# Designing a three-helix binder against a TetR/AcrR family regulator domain

The target is a TetR/AcrR family transcriptional regulator C-terminal domain-containing protein from Micromonospora. In this family, the C-terminal domain typically senses small molecules and mediates pairing between subunits. The binder is a 90-residue minibinder made of three helices.

The structures and outcomes here are all computed, not measured: plausible model predictions that no experiment has confirmed.

Target sequence: MPIPDVTDNWPEDIRVLVRGWRAAMLGHPWAPGLVGRPMLGPNVLARTEFLQSALVRGGCRGRQLAVVTRVLASYVIGASLTEATWRRTADPDARAAARAHVTASADAYPTLNASGHLDDSRWDDDLLFEAGLDGILRSAAPPRSGEVPPLP

Starting binder sequence: SNYSEAEKEEIIDDVMEDIVEEVRDKLREIVEGDDSPVEILEKLLEFLRKKLREKILEKYGEVSEEDIEDILDMISDEVEYIAQAFYLAQ

The predicted pose of the binder on its target:
């Protein structure tokens, strides 16, 4: 996928790039083990420029720019590798048994029952990924009136 | 005779199953040298494109040169996306 076009919607510019990272990792589970080393090139730098310029347009500066950049990349790597592992090694009987145990043991697991832990109908991988991405992007934006400022 | 983007991804997945160990071994060789991060990526992509082209022609015989170049560009872009993420996470 080519580098996305710059738009007047900086959060969506970042979402397009980040979805590209996730799609590449989910589609090529062999690749993270190979490229987990310092590798650089003009296209790597150009995509990095696109990403950081979008964050700057959103008001991200200084240490916050470095933090959000690292958090975005780390989140995608962790979420994508975890999802890829579950796809390859899924055990639906063991998962169903664990969910049944949690459901039957409400006194032991009140929070897991309230959240629907292990309930795929409530916890879709795509929805959770996008919600996590939205949370990261909200942390990058300048605070609205009355909100607690993000870390510097 | 053109393949859809999804069909090209299926070809990549199919062929990569056959060559992944060879690519991994080549990368070990590359990283044992004195190459810079830029040279490492260049050599990896060069080797990957060469091996994919050879294997696509072996398995899929009648894929056009245009479709082959599209497939090679697709995997090059995807490897570079993944490399970017790891670069930024460090």
């Amino acid at each position: 996928m080519p580098i996305p076009d710059v738009t007047d919607n900086w959060p969506e510019d970042i979402r397009v790039l980040v979805r590209g990272w996730r799609a590449a990792m989910l589609g090529h589970p062999w690749a993270p083990g190979l490229v987990g080393r310092p590798m650089l090139g003009p296209n790597v730098l150009a995509r990095t420029e696109f990403l950081q310029s979008a964050l700057v347009r959103g008001g991200c500066r200084g240490r916050q720019l470095a933090v959000v950049t690292r958090v975005l990349a780390s989140y995608v790597i962790g979420a994508s590798l975890t999802e890829a592992t579950w796809r390859r090694t899924a055990d639906p009987d063991a998962r169903a048994a664990a969910r049944a145990h949690v459901t039957a043991s409400a006194d032991a697991y009140p929070t897991l029952n309230a959240s629907g832990h292990l309930d795929d109908s409530r916890w879709d991988d795509d929805l959770l990924f996008e919600a996590g991405l939205d949370g990261i992007l909200r942390s990058a934006a300048p605070p609205r009136s009355g909100e607690v400022p993000p870390l510097p | 005779s053109n393949y859809s983007e999804a069909e090209k991804e299926e070809i990549i997945d199919d062929v990569m199953e056959d060559i992944v160990e060879e690519v991994r071994d080549k990368l070990r060789e590359i990283v044992e040298g004195d190459d810079s991060p830029v040279e490492i990526l260049e050599k990896l992509l060069e080797f990957l494109r060469k091996k994919l082209r050879e294997k696509i022609l072996e398995k899929y015989g009648e894929v056009s040169e245009e479709d082959i170049e599209d497939i090679l560009d697709m995997i090059s872009d995807e490897v570079e996306y993944i490399a970017q993420a790891f670069y930024l996470a460090q």

How does the starting design sit? In the model, its third helix lies along the target's helices. There, binder Y81 meets target M1, L17, W21 and R47, binder F86 meets target P32, V35, G36 and I77, and binder E80 hydrogen-bonds to target N43. The first two helices cover the target's loop: binder M16 rests on target W30, binder L27 on target L34 and M39, and binder P37 on target P38, M39 and L40.

Each variant below is compared with the reference, meaning the best design so far. The starting design is the first reference.

## Y81F

Problem: Position 81 is in the binder's third helix. If you tried Y81F in the binder, what outcome for binding would you anticipate?

Solution: A predicted improvement, so Y81F joins the reference. Y81 packs against target M1, L17, W21 and R47. F81 keeps all four, adds target G20, and its backbone gains a hydrogen bond to target W21. The edit removes only a hydroxyl, and the likely reason it helps is that this largely nonpolar pocket has little use for one.

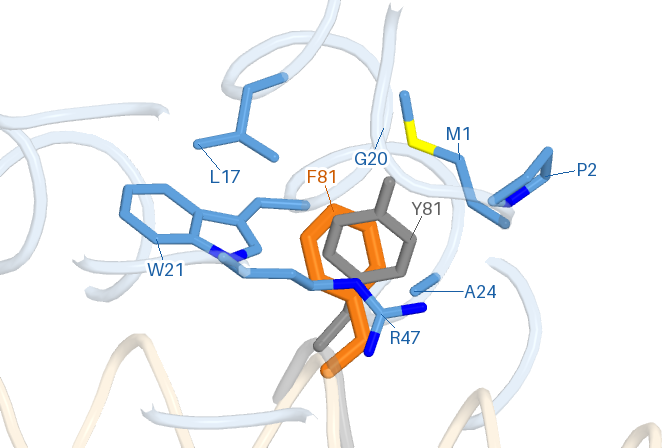
Close-up of Y81F, with the old side chain in gray, the new one in orange and target residues M1, L17, G20, W21, A24 and R47 among those in blue. Throughout, dashed lines are the polar contacts of just the one model drawn; only those that persist from model to model count as bonds in the text.

## L44Y with F86V

Problem: Position 44 is in the second helix and position 86 in the third. How does L44Y with F86V look for binding?

Solution: Poor; binding is predicted to deteriorate, and the reference stays as it was. Y44 keeps L44's contact with target M39 and adds target L34. V86 keeps target V35 and G36 but loses target P32 and I77, which F86 reached. Valine's smaller size probably leaves that pocket less well filled, though the pair cannot show which edit does the harm.

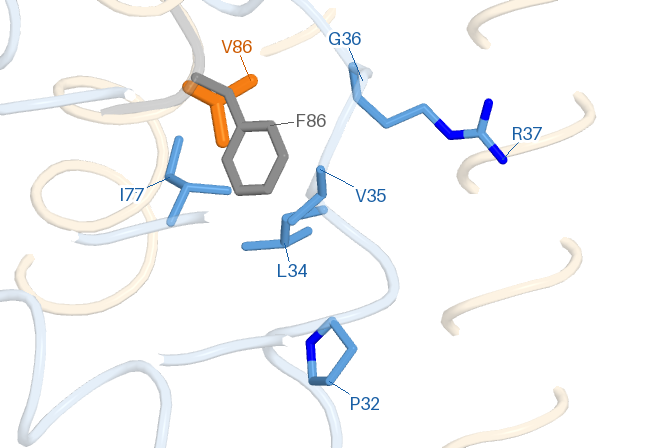
Close-up of F86V, with target residues P32, L34, V35, G36, R37 and I77.

## L27K with P37M

Problem: Position 27 is in the first helix and position 37 in the second; both face the target's loop. Explain how L27K with P37M changes binding to the target.

Solution: It is predicted to boost binding, and both edits enter the reference. K27 still packs on target L34 but gives up target M39. M37 keeps everything P37 had: target P38, M39 and L40, plus the backbone hydrogen bonding with L40. Elsewhere, binder L44 now reaches target L34, and binder E78 hydrogen-bonds to the backbone of target M1. Lysine's long carbon chain may let it cover L34 without needing a fully greasy side chain, but the edits are not separated here.

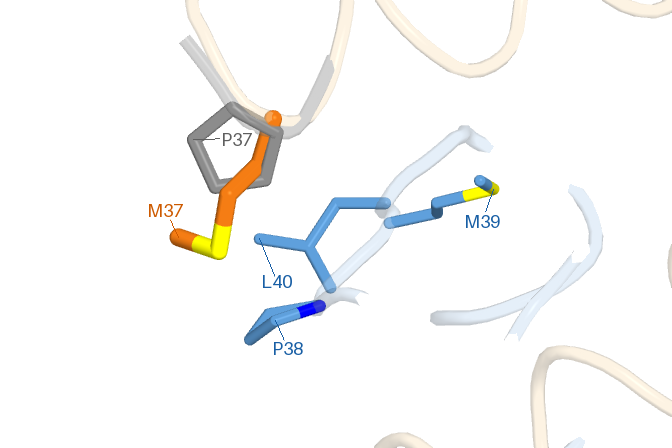
Close-up of P37M, with target residues P38, M39 and L40.

## L44Y with E80R

Problem: L44Y returns, now paired with a charge reversal at position 80 in the third helix. Is L44Y with E80R an upgrade?

Solution: No, a predicted downgrade, and a large one; the reference is kept. Y44 packs on target L34 and M39, as L44 does, and adds a hydrogen bond to the backbone of L34. R80 still touches target N43 but loses E80's hydrogen bond to it and the packing on target V44. Binder M37 also loses its contacts with target P38 and M39 and its backbone pairing with L40. Replacing an acid with a base at position 80 is a likely contributor, though not an isolated one.

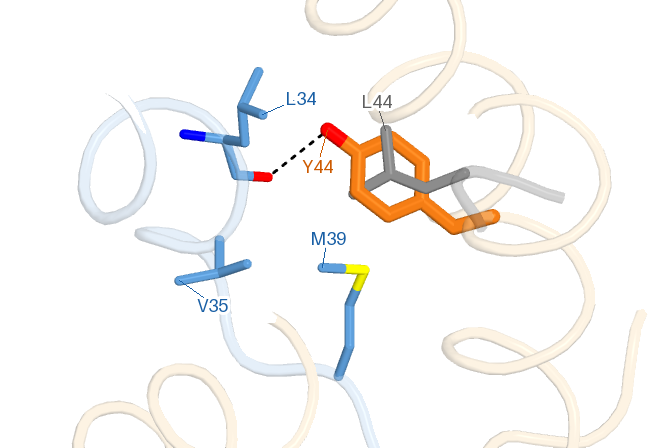
Close-up of L44Y, with target residues L34, V35 and M39.

## M16N with E80Q

Problem: Position 16 is in the first helix, near the target's loop, and position 80 is in the third. Which direction does the affinity for the target move with M16N and E80Q together?

Solution: Downward, by a large predicted margin, so neither edit is kept. N16 still packs on target W30, as M16 does. Q80 stays against target N43 but loses E80's hydrogen bond to it and the contact with target V44. Binder D77 also drops its hydrogen bond to the backbone of target M1. Glutamine is close to glutamate in size, so the missing negative charge may matter, but M16N could share the blame.

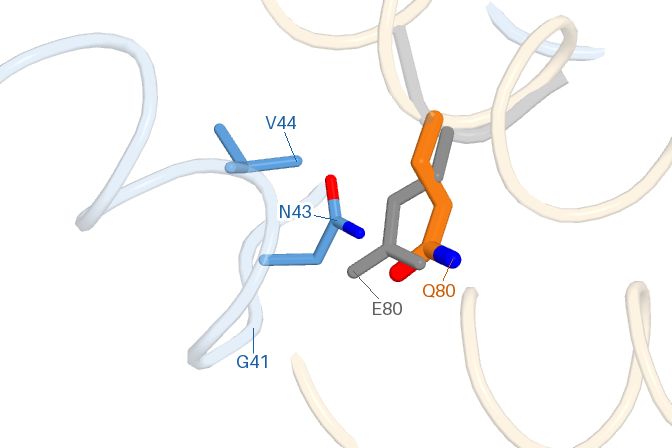
Close-up of E80Q, with target residues G41, N43 and V44.

## F86Y

Problem: Position 86 lies near the end of the third helix. If you tried F86Y in the binder, what outcome for binding would you anticipate?

Solution: A predicted decline; F86 remains in the reference. Y86 keeps F86's packing on target V35, G36 and I77, loses target P32 and picks up target R37. Binder K27 also moves onto R37. The added hydroxyl is probably a poor match for surroundings that are mostly nonpolar.

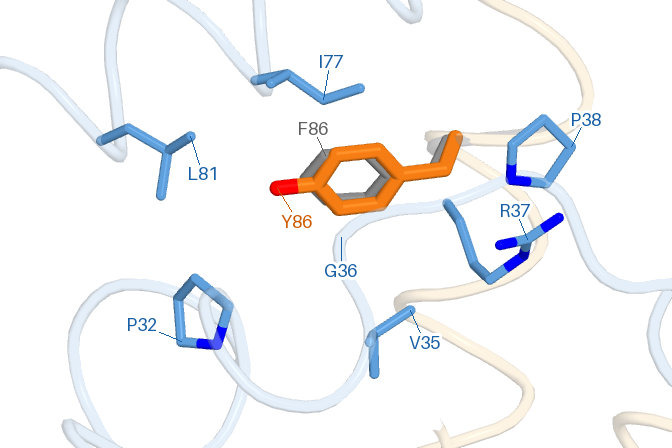
Close-up of F86Y, with target residues P32, V35, G36, R37, P38, I77 and L81.

## Y87I

Problem: Position 87 is the next residue along the third helix. How does Y87I look for binding?

Solution: Poor; binding is predicted to deteriorate badly, and Y87 stays. The contacts at the site itself would not suggest this: I87 keeps Y87's packing on target L40 and V44 and adds target P38. Nearby, though, binder M37 loses its packing on target L40 and its backbone hydrogen bonding with it, and binder V31 leaves target R37. The loss of tyrosine's aromatic ring may be part of the cause, but the contacts don't account for so large a drop.

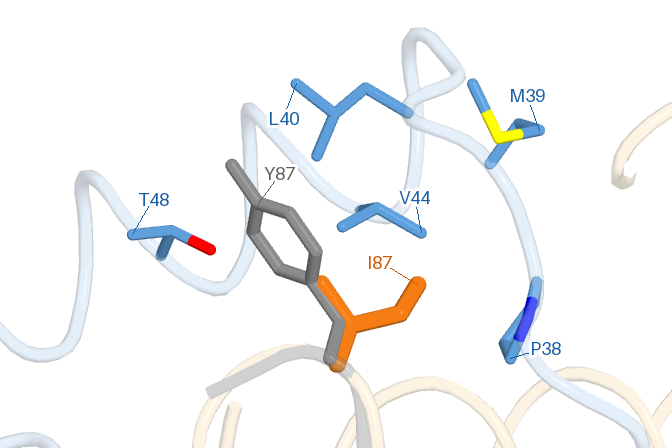
Close-up of Y87I, with target residues P38, M39, L40, V44 and T48.

## K27Y with Q90D

Problem: Position 27 in the first helix is now lysine, and position 90 is the binder's last residue. Explain how K27Y with Q90D changes binding to the target.

Solution: It is predicted to erode binding severely, and the reference is unchanged. Y27 still packs on target L34, as K27 does. D90 still touches target P38, but the backbone hydrogen bond from position 90 to target R70 is gone. Binder D77 loses its salt bridge with target R47 and its hydrogen bond to the backbone of target M1. Losing lysine's positive charge may matter, yet the two edits cannot be told apart.

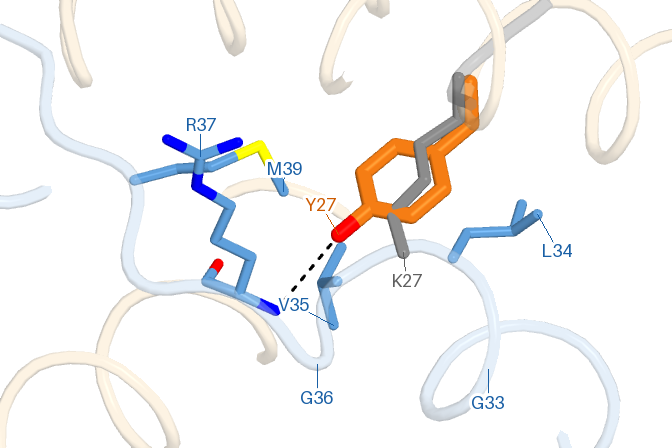
Close-up of K27Y, with target residues G33, L34, V35, G36, R37 and M39.

## E78I

Problem: Position 78 is in the third helix, close to where the target's first helix meets its loop. Is E78I an upgrade?

Solution: Yes, a predicted upgrade, and I78 joins the reference. E78 packs on target H28 and hydrogen-bonds to the backbone of target M1. I78 gives up that hydrogen bond, keeps H28 and adds target W30. From the first helix, binder I12 now packs on W30, binder E9 packs on H28 and binder D13 hydrogen-bonds to H28. A nonpolar side chain probably suits the large aromatic surface of W30 better than a charged one.

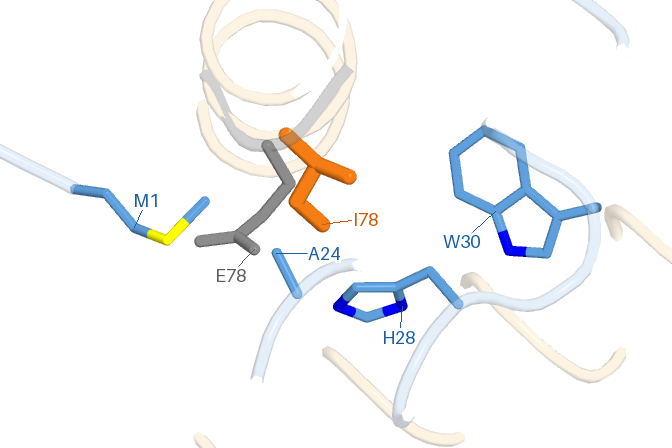
Close-up of E78I, with target residues M1, A24, H28 and W30.

## D25E

Problem: Position 25 is in the first helix. Which direction does the affinity for the target move with D25E?

Solution: Nowhere; it is predicted to stay put, and the reference keeps D25. Neither D25 nor E25 holds a steady contact with the target. The edit also preserves the negative charge, so there is little reason to expect a shift.

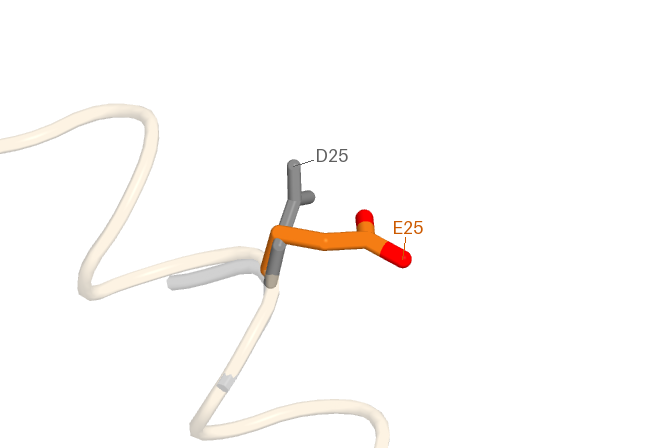
Close-up of D25E, where no target residue is close enough to be drawn.

## V23A with Q84A

Problem: Position 23 is in the first helix and position 84 in the third. If you tried V23A with Q84A in the binder, what outcome for binding would you anticipate?

Solution: A predicted improvement, and both alanines enter the reference. On contacts alone this is surprising. Q84 hydrogen-bonds to target W21 and T48 and to the backbone of target R47, and packs on W21, V44 and R47; A84 keeps only the packing on V44 and R47. A23 still rests on target L34, as V23 does, and binder L48 now joins it there. Smaller side chains may simply fit more easily at these positions, but the contacts don't prove it, and the edits share the credit.

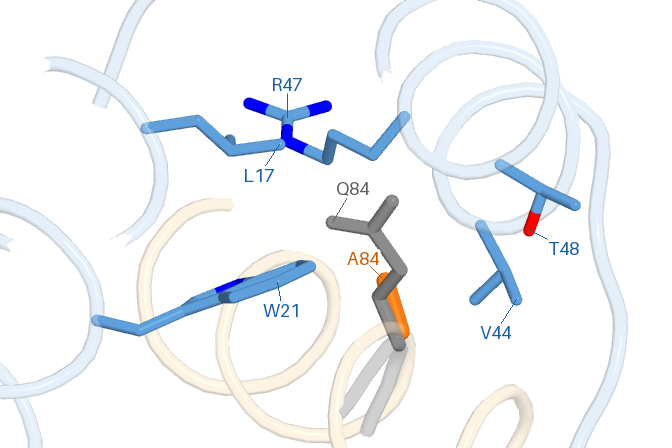
Close-up of Q84A, with target residues L17, W21, V44, R47 and T48.

## F81H with Y87E

Problem: Both positions are in the third helix, and both side chains are aromatic in the reference. How does F81H with Y87E look for binding?

Solution: Poor; binding is predicted to deteriorate, and the reference is retained. H81 gains hydrogen bonds to target R47 and to the backbone of target W21, but loses F81's packing on target L17, G20 and A24. E87 keeps target L40 and loses target V44. Both replacements are more polar than what they replace, which probably costs more nonpolar packing than the new hydrogen bonds repay.

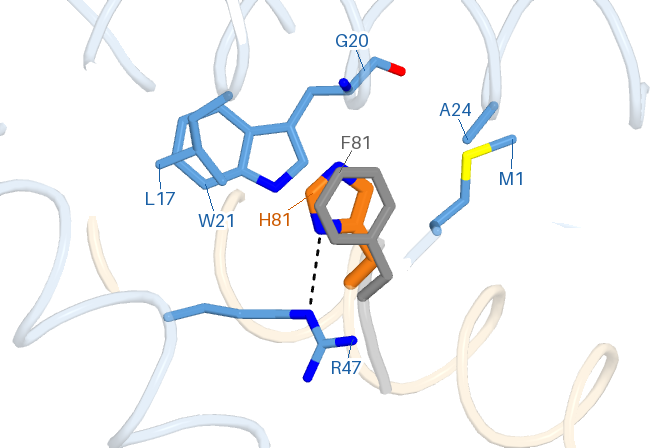
Close-up of F81H, with target residues M1, L17, G20, W21, A24 and R47.

## E17K

Problem: Position 17 is in the first helix, at the fringe of the interface. Explain how E17K changes binding to the target.

Solution: It is predicted to leave binding as is, so E17 stays. E17 only grazes target P29 and W30, and K17 has no steady contact at all. Even a full reversal of charge appears to matter little where the side chain is this marginal.

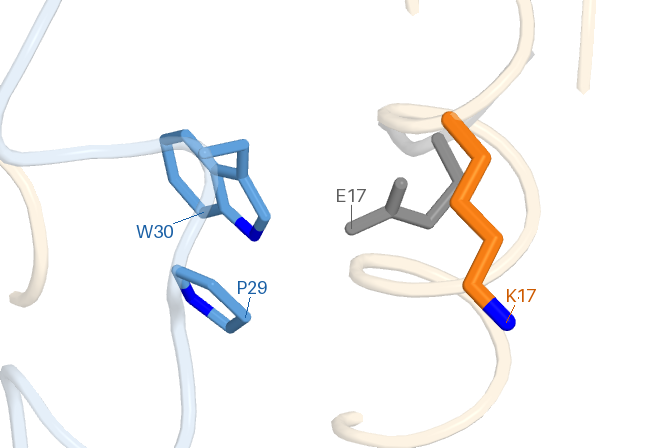
Close-up of E17K, with target residues P29 and W30.

## A23V with A84M

Problem: Here both alanines grow, position 23 back to its starting valine and position 84 to methionine. Is A23V with A84M an upgrade?

Solution: No, a predicted downgrade; the alanines remain. M84 touches far more than A84 does, adding target W21, T48 and L51 to V44 and R47. V23 packs on target L34 just as A23 does. Meanwhile binder V20 loses target W30, binder L48 loses L34 and binder F81 loses target A24. The extra bulk may be disturbing its neighbors, though the variant does not say which edit is responsible.

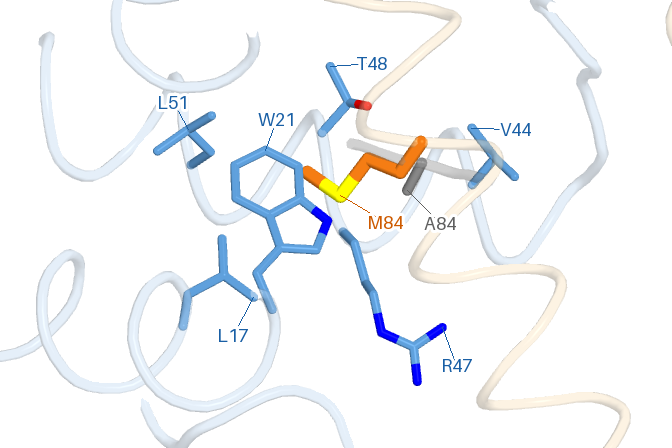
Close-up of A84M, with target residues L17, W21, V44, R47, T48 and L51.

## F86L with Y87F

Problem: These neighbors sit near the end of the third helix. Which direction does the affinity for the target move with F86L and Y87F together?

Solution: Downward, by prediction, and the reference is unchanged. L86 keeps target V35 and I77 but loses F86's contacts with target P32 and G36. F87 holds on to target L40 and V44 and adds L45 and T48. Since position 87 gains packing, the loss of the aromatic ring at position 86 looks the likelier cause, but this pair cannot settle it.

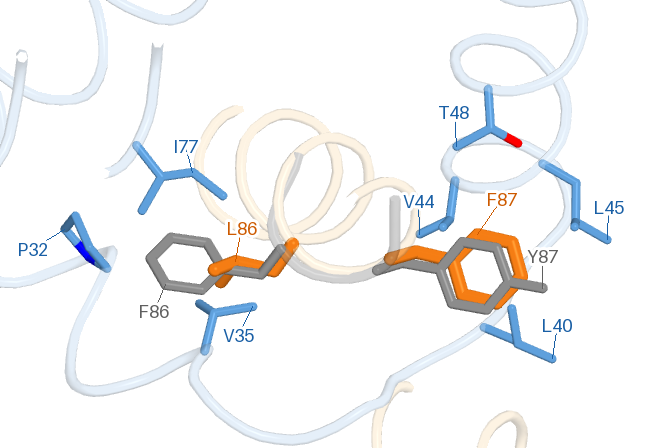
Close-up of F86L and Y87F, with target residues P32, V35, L40, V44, L45, T48 and I77.

## L88S

Problem: Position 88 is in the third helix, facing the target's helices. If you tried L88S in the binder, what outcome for binding would you anticipate?

Solution: Essentially no predicted change, so the reference keeps L88. L88 packs on target W21, T48, L51 and T69, whereas S88 has only a hydrogen bond to T48. Elsewhere, binder Y87 gains target L45 and T48, and binder K27 gains target R37. The new polar contact and the added packing may offset what leucine provided.

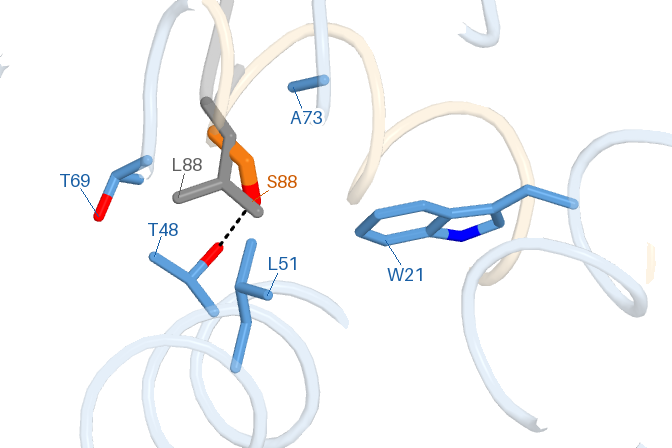
Close-up of L88S, with target residues W21, T48, L51, T69 and A73.

## F86L

Problem: This is the position 86 edit by itself, with Y87 left in place. How does F86L look for binding?

Solution: Poor; binding is predicted to deteriorate, and F86 stays. L86 keeps target P32, V35 and I77 and loses only G36. Around it, binder I12 and V20 both leave target W30, while binder I82 trades target V35 for A31 and P32. Leucine is nonpolar too, so the missing ingredient is probably the phenylalanine's aromatic ring.

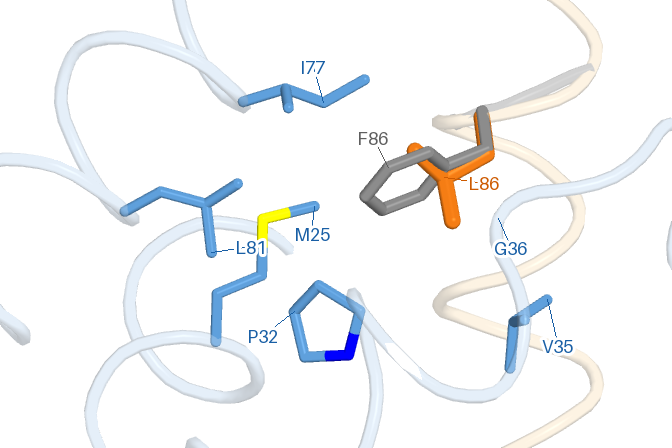
Close-up of F86L, with target residues M25, P32, V35, G36, I77 and L81.

## F81Y

Problem: This edit restores the starting tyrosine, now in a changed binder. Explain how F81Y changes binding to the target.

Solution: It is predicted to erode binding, and F81 is kept. Y81 retains all of F81's packing, on target M1, L17, G20, W21, A24 and R47, and adds hydrogen bonds to the backbones of L17 and W21. Only binder A83's contact with target V35 is lost. Burying the hydroxyl probably costs more than those hydrogen bonds return.

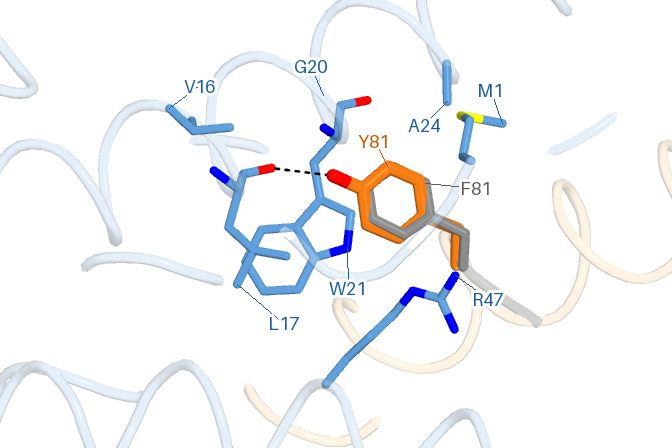
Close-up of F81Y, with target residues M1, L17, G20, W21, A24 and R47.

## The final design

The overall best is the reference that emerged from V23A with Q84A. It carries V23A, L27K, P37M, E78I, Y81F and Q84A, and is predicted to bind far better than the starting design.

Final binder sequence: SNYSEAEKEEIIDDVMEDIVEEARDKKREIVEGDDSMVEILEKLLEFLRKKLREKILEKYGEVSEEDIEDILDMISDIVEFIAAAFYLAQ

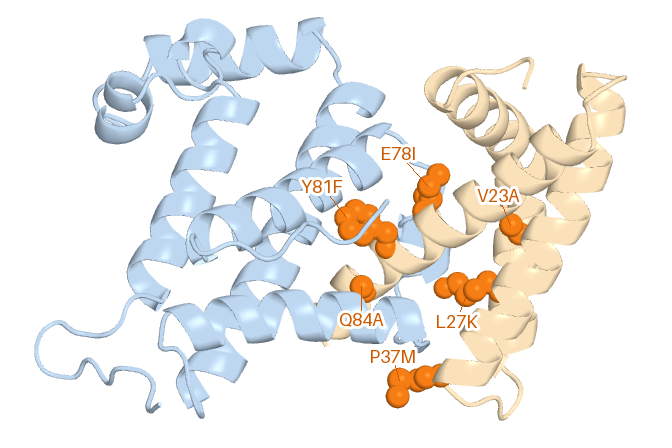
The whole final complex, with the target in pale blue, the binder in pale orange and the side chains that differ from the start as orange spheres.

## What this target wants from a binder

The predictions favor a third helix that carries most of the interface, with phenylalanine at its two main pockets. At position 81, facing target L17, G20, W21 and A24, tyrosine scores worse than phenylalanine in both directions of the swap, and histidine does no better in its pair. At position 86, facing target P32, V35, G36 and I77, tyrosine and leucine each lose ground alone, and valine loses in a pair. The lesson is to fill these pockets with a plain aromatic ring, and not to count on extra hydrogen bonds to pay for added polarity.

Position 87 favors tyrosine: isoleucine alone is much worse, and glutamate and phenylalanine appear only in losing pairs. Position 78 favors isoleucine, a nonpolar partner for target H28 and W30. Glutamate at position 80, bonded to target N43, looks worth keeping, since both variants that replace it fall sharply, though each carries a second edit.

Other preferences are less certain because the edits came in pairs. Alanine at positions 23 and 84 looks better than larger side chains, so more contact is not automatically better. Lysine at 27 and methionine at 37 look favorable against the target's loop, while tyrosine at 44 has appeared only in losing pairs.

Positions 17 and 25 seem free to vary, at least for the edits tried, and 88 tolerates serine. These are places to adjust other properties of the binder, not to look for affinity.